Minibinder design against a Streptomyces N-acetyltransferase domain

This site posed the problem of covering greasy side chains while also satisfying exposed backbone. The target, an N-acetyltransferase domain-containing protein from Streptomyces, presented aromatic, leucine and methionine side chains among glycines, which leave their peptide groups open to hydrogen bonding. All structures and binding outcomes here were computational estimates, and none was measured.

Target sequence: MTAMQTRHARPDDAAAVAGVHVRSWQVAFSGLVPQHYLDAMTPSREEPAWKTRIAAARWPALGVLVAETEAGIVGFAGFGPSEGIPAIAETGTLYAEPEVWGTGIGKQLMLATMATLERADYTQASNC

Starting binder, 63 residues: SKEEEEELLQAGLRKLEELLRRKGSSEEEIERKKREGVEWFRLARSVGFTPEAAIVSMIVEFV

Computed backbone of the complex, before any changes:
């Protein structure tokens, strides 16, 4: 029974985030996408892109939230407009270590994402 | 396309069912979680998740 807290990701979290991403994808998509694609995924290959994305955060409109326990980062959610795409862009993500699936972490991260995006809308309105 | 997104959703629901069966979930629980999973998928899509990310988030929440 481990307390779980959400916080803003920092660039030094990129290795852990990449690990969660890869492990979550490999289990969730096993049998649904070509196995060679899954076999090519490694945390070290994904880490630079996550570090860049985390460093580019512009809270509350664009960022990455991590779910953290005493054992470390076990999940995360990413949100915000895609860089370099002027139209509506889908950048939302939500991943977690398979060992914590079904514990309520998905809902916790989703609610935190939605609350953060509501603050982005509020901040934009106050700048009028 | 809508057809491709629907096919992905159905594949994701089959994967959800597979994983729940491995954990020993009852048939009643599996059917309930599949219904809730469809609603979750729609929520995730509305928040800006790609269809693939919406599927993973559904599995994260319901497995």

The binder's third helix lay across the target's A28, F29, L94, Y95 and W101, ending near G106 and K107. Its second helix covered the target's M110 and M114, the loop between those helices met G92, and its first helix reached S30 and L32. Each design was compared with the parent sequence, meaning the best one up to that point.

The first design changed W to F at position 40, in the binder's second helix, where tryptophan had rested against the target's G106, K107 and M110. Computed binding held steady. Phenylalanine kept K107 and M110 but left G106, while the binder's L43 picked up M110. A smaller nonpolar ring apparently sufficed, though the parent sequence stayed in place.

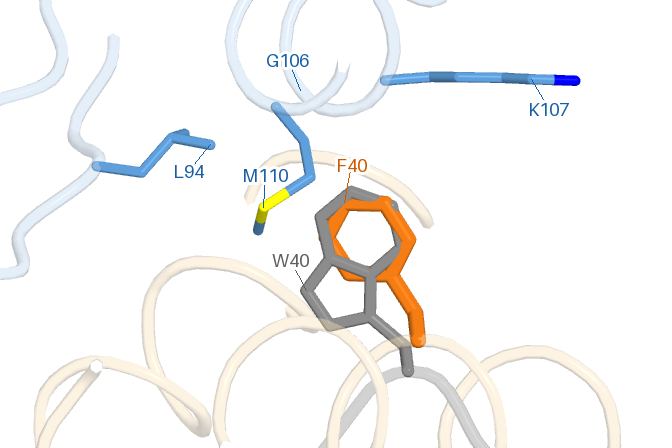
W to F at binder position 40 near target L94, G106, K107 and M110, with the old side chain gray, the new one orange and target residues blue. In every panel, a dashed line is a polar contact in that particular model; the text goes by what most predictions agree on, which may be fewer bonds.

Next came F to K at position 49, a loop residue that had touched the target's G92, T93, L94 and M110. This mutation was predicted to destabilize the complex severely. Lysine still reached L94 and M110, met T91 and hydrogen-bonded to the G92 backbone, but the binder's L43 and V56 lost target contacts. The new bond probably could not repay the cost of placing a charge against nonpolar surface.

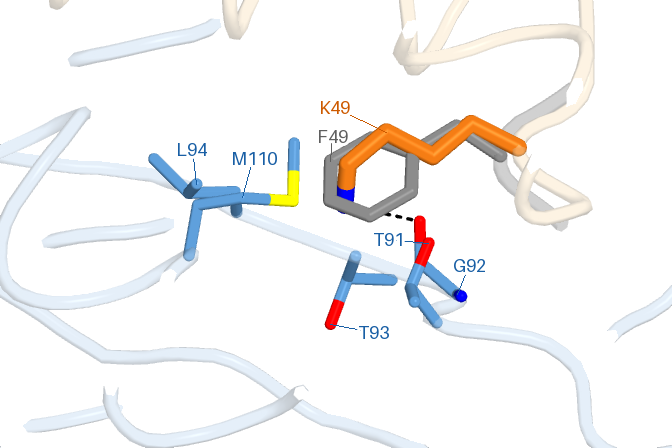
F to K at binder position 49, with target T91, G92, T93, L94 and M110.

L to Y at position 43 replaced a second-helix leucine that lay on the target's M114. The design ranked level with the parent sequence and was not kept. Tyrosine contacted M110 instead, suggesting that trading one methionine for the other made little difference.

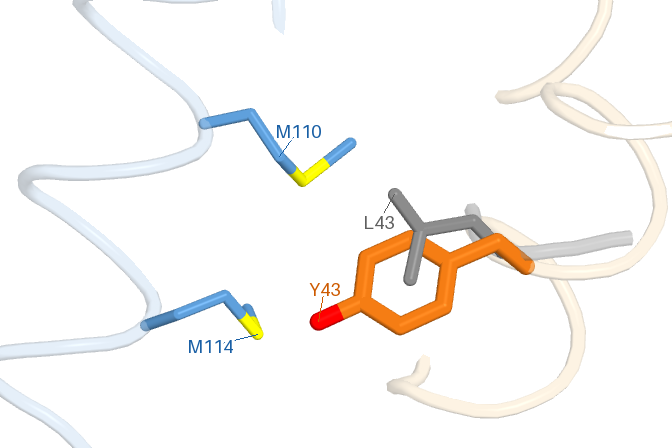
L to Y at binder position 43, with target M110 and M114.

W to Y at position 40 again removed the indole from the target's G106, K107 and M110. It underperformed in silico. Tyrosine kept M110 and hydrogen-bonded to the G106 backbone, while the binder's E61 lost both its bond and its contact with that glycine. Since phenylalanine had been tolerated, the hydroxyl was the likely culprit, perhaps by crowding the glutamate out.

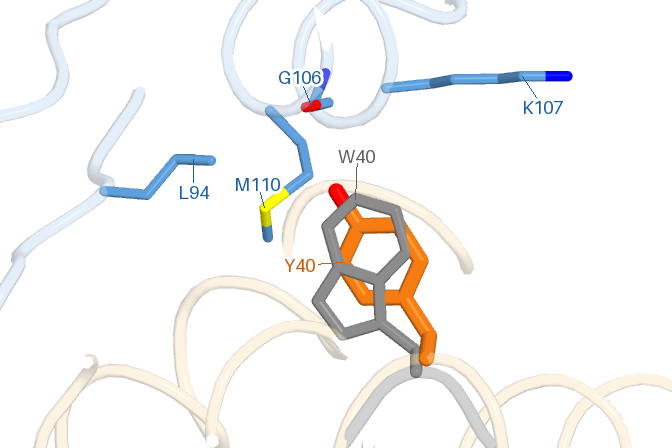
W to Y at binder position 40, with target L94, G106, K107 and M110.

In the third helix, I to L at position 55 altered a residue with no consistent target contact. The mutation was expected neither to help nor to hurt, and was left behind. Leucine did reach the target's F29, but this peripheral contact seemed to add little.

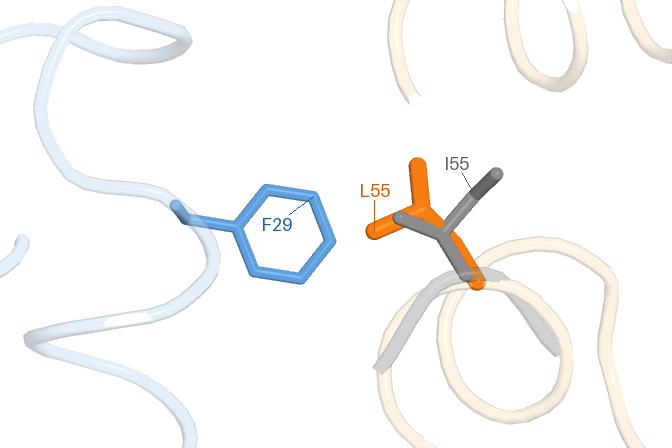
I to L at binder position 55, with target F29.

K to F at position 15 replaced a first-helix lysine that had hydrogen-bonded to the target's S30 backbone and leaned on L32. Computed binding went down sharply. Phenylalanine touched A28 and L32 but could not make the bond, and the binder's I59 lost A28. Lysine probably suited this loop because it offered both a hydrocarbon stem and a donor at its tip.

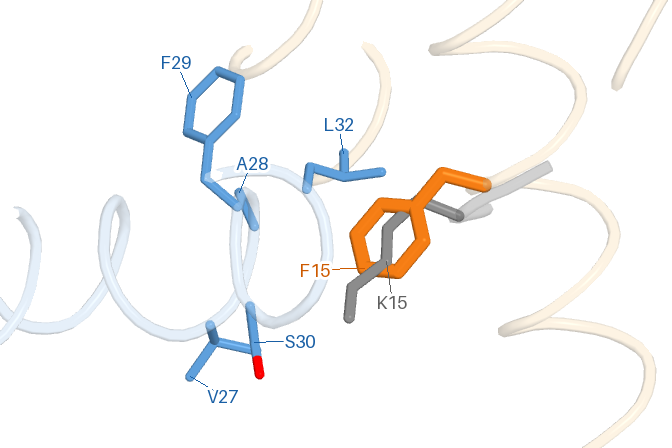
K to F at binder position 15, with target V27, A28, F29, S30 and L32.

R to F at position 45 changed a second-helix residue that made no lasting contact with the target. The ranking was essentially unchanged, as was the parent sequence. Phenylalanine found no partner either, although the binder's V47 gained the target's M110. The position appeared to lie outside the working interface.

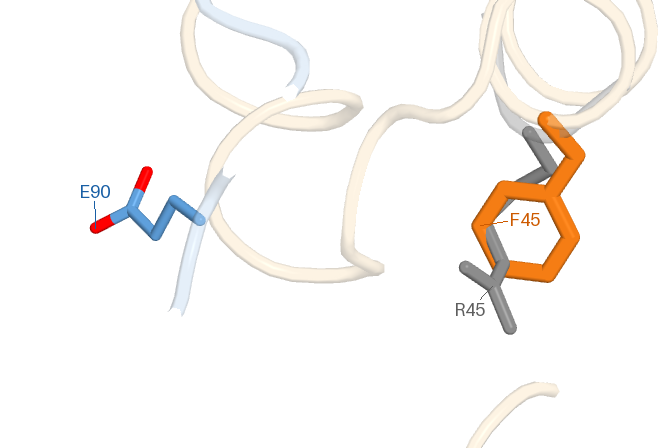
R to F at binder position 45, with target E90.

With E to Q at position 61, the third helix gave up a glutamate that had nestled against the target's G106 and K107 and hydrogen-bonded to the backbone of each. Predicted stability stayed about the same, and glutamate was retained. Glutamine still lay against both residues and kept the K107 bond, so neither the negative charge nor the G106 bond seemed essential in itself.

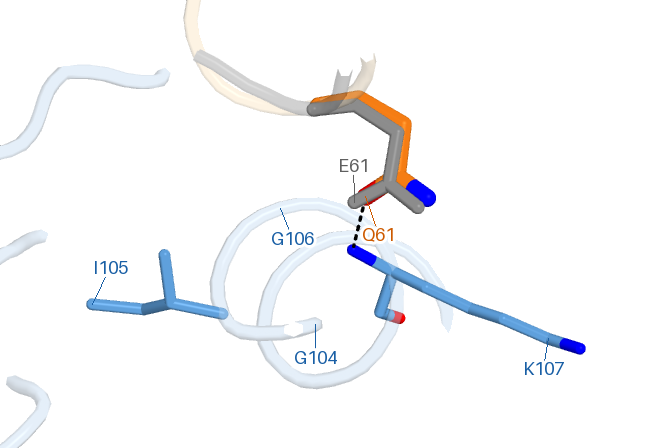
E to Q at binder position 61, with target G104, I105, G106 and K107.

W to E at position 40 put an acid where the indole had covered the target's G106, K107 and M110. This was expected to hurt binding. Glutamate only grazed M110, and the binder's E61 came away from G106, as it had with tyrosine. The substitutions here together suggested a need for nonpolar bulk that left the neighboring glutamate undisturbed.

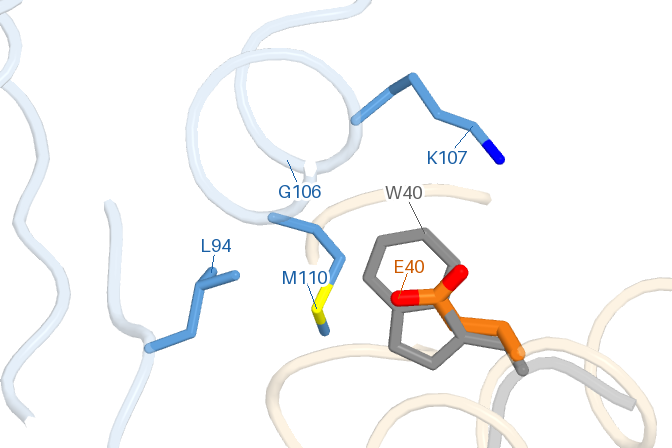
W to E at binder position 40, with target L94, G106, K107 and M110.

I to L at position 59 reshaped a third-helix side chain touching the target's A28 and W101. The design outperformed the parent sequence in silico and took its place. Leucine kept the same partners, while the binder's A11 gained the target's L32, its E52 gained W25 and its I55 gained F29. Moving the branch away from the backbone may have let the helix settle more closely, and leucine also favors helices more than isoleucine does.

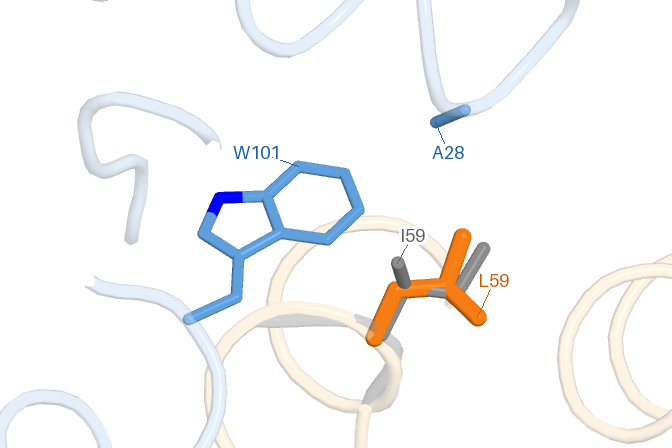
I to L at binder position 59, with target A28 and W101.

On that new parent, A to R at position 53 lengthened a residue that had only brushed the target's G92, T93 and Y95. Computed binding hardly moved, so alanine stayed. Arginine lay along T93, but the binder's A11 and I55 lost their recently gained contacts, which may have offset any benefit.

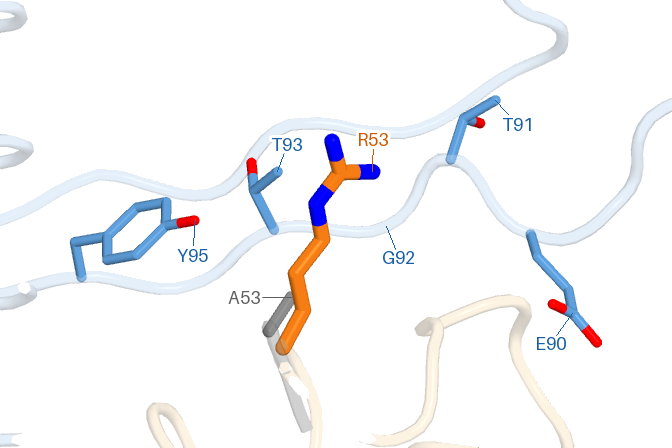
A to R at binder position 53, with target E90, T91, G92, T93 and Y95.

S to F at position 57 enlarged a small third-helix residue facing the target's L94. The design ranked worse. Phenylalanine extended to G106 and M110 as well, but the binder's W40 lost G106 and its V56 lost A28. The ring probably intruded on space that the tryptophan already filled.

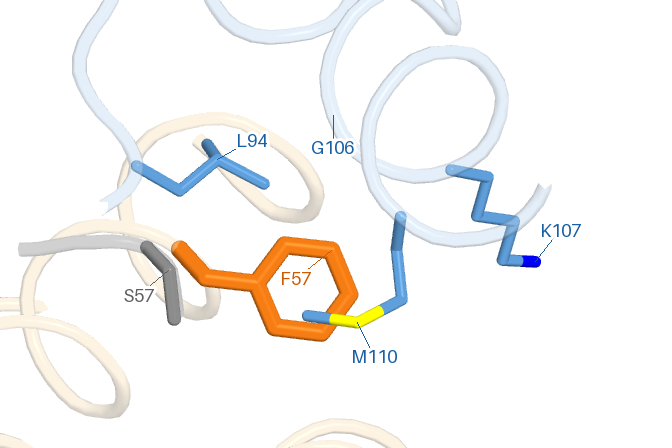
S to F at binder position 57, with target L94, G106, K107 and M110.

E to V at position 61 removed the carboxylate bonded to the target's G106 and K107 backbone. The mutation was predicted to destabilize the complex. Valine touched both residues without bonding to either, and the binder's W40 shifted from them to L94. Given that glutamine had been tolerated, the likely fault was leaving this backbone without a polar partner.

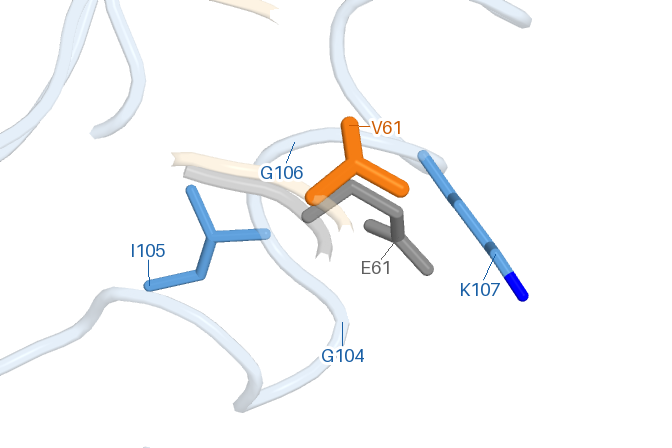
E to V at binder position 61, with target G104, I105, G106 and K107.

W to F at position 40 was then repeated in the L59 background, where tryptophan still met the target's G106, K107 and M110. Once more the two ranked alike, and tryptophan remained. Phenylalanine again held K107 and M110, supporting the inference that the ring's contact with G106 was dispensable.

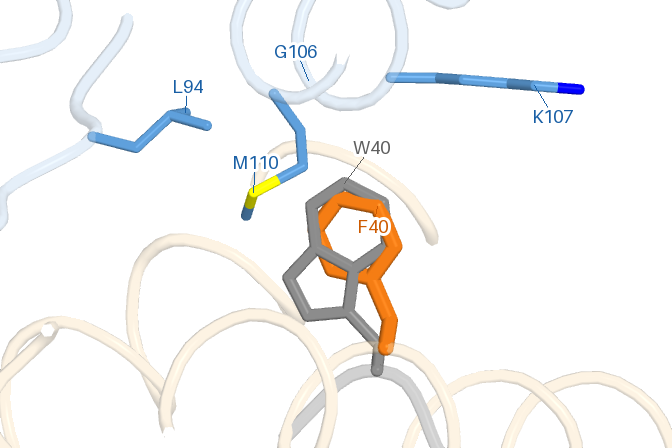
W to F at binder position 40, with target L94, G106, K107 and M110.

V to W at position 60 replaced a valine enclosed by the target's L94, Y95, A96 and W101, with a backbone hydrogen bond to G102. It underperformed by a wide margin in silico. Tryptophan kept all of these and added G106 and L109, while the binder's V63 lost W101. The longer contact list did not explain the drop; plausibly the indole was too large to fit without strain.

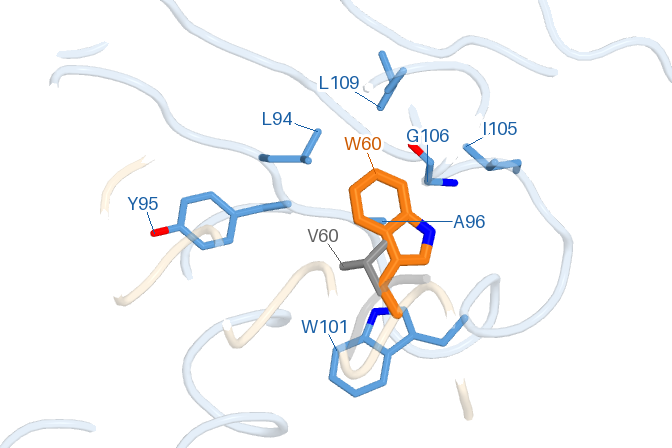
V to W at binder position 60, with target L94, Y95, A96, W101, I105, G106 and L109.

V to I at position 56 added a carbon to a side chain lying on the target's S24, A28, F29 and Y95. No appreciable change in binding was predicted, and valine was kept. Isoleucine also reached W25, so there seemed to be room for modest growth but no reward for it.

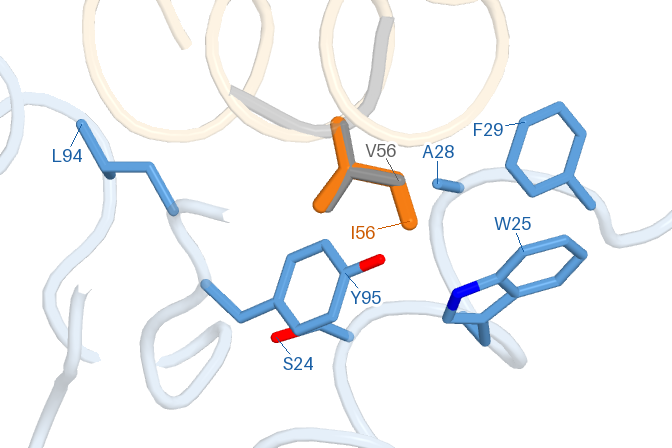
V to I at binder position 56, with target S24, W25, A28, F29, L94 and Y95.

E to D at position 61 shortened the acid that had lain against and bonded to the target's G106 and K107. Computed binding went down. Aspartate preserved the K107 backbone bond but no longer fitted snugly against either residue. Alongside glutamine and valine, this implied that the position needed both length and a hydrogen-bonding tip.

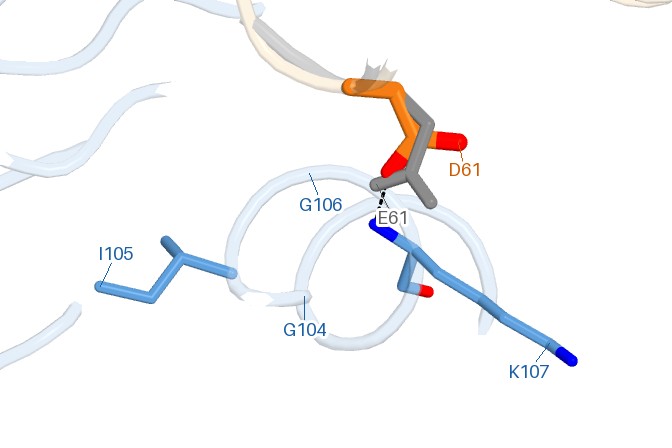
E to D at binder position 61, with target G104, I105, G106 and K107.

F to L at position 49 took the ring out of the loop, where it had touched the target's G92, T93, L94 and M110. This was predicted to stabilize the complex, and the design became the parent sequence. Leucine kept only G92 and T93, but the binder's V47 gained M110 and M114, and its T50 formed a backbone hydrogen bond with G92. A smaller side chain that, unlike lysine, stayed nonpolar may have let the loop draw closer.

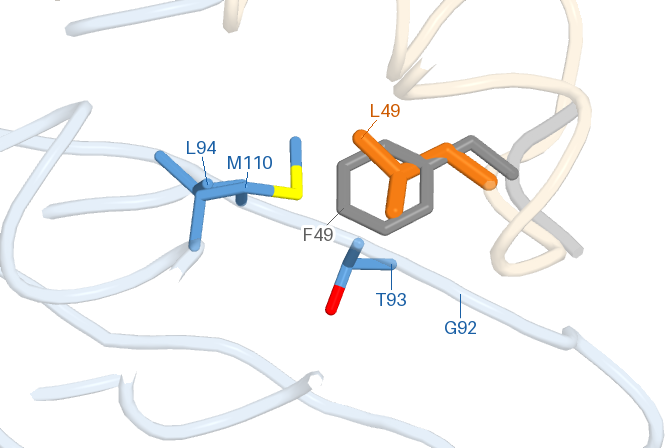
F to L at binder position 49, with target G92, T93, L94 and M110.

The best design overall carried I to L at position 59 and F to L at position 49. It ranked far better than the starting binder, and its interface was predicted with confidence.

Final binder: SKEEEEELLQAGLRKLEELLRRKGSSEEEIERKKREGVEWFRLARSVGLTPEAAIVSMLVEFV

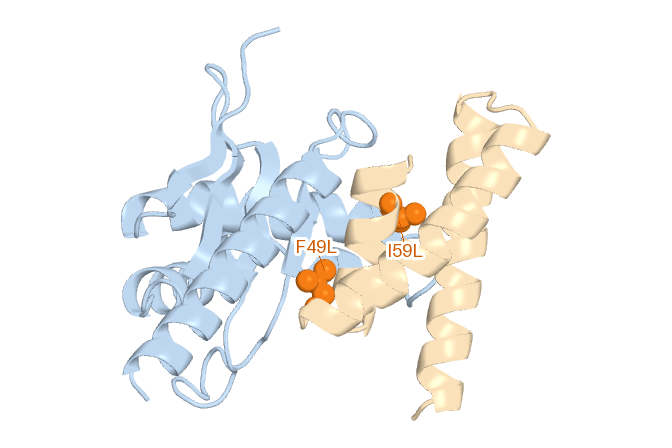
The whole final complex, with the target pale blue, the binder pale orange and the side chains that differ from the start as orange spheres.

For this target, the predictions favored nonpolar side chains of well-matched size. On the binder's third helix, that meant valine or isoleucine at 56 against the target's A28, F29 and Y95, leucine at 59 against A28 and W101, and small residues at 57 and 60 beside the strand carrying L94 and Y95. Around the target's M110, they favored tryptophan or phenylalanine at binder position 40, with leucine at 49 leaving the loop to pair with the G92 backbone. Binder positions 43, 45, 53 and 55 were indifferent to the single substitution tried at each.

The predictions also favored polar partners for the target's exposed backbone: lysine at binder position 15 for S30, and glutamate or glutamine at 61 for the G106 and K107 region. They argued against a charge at 49, tyrosine or glutamate at 40, large rings at 57 or 60, phenylalanine at 15, and a short or nonpolar residue at 61. Extra contacts from a bigger side chain were a poor guide to computed binding, whereas both retained mutations were followed by new contacts elsewhere on the binder.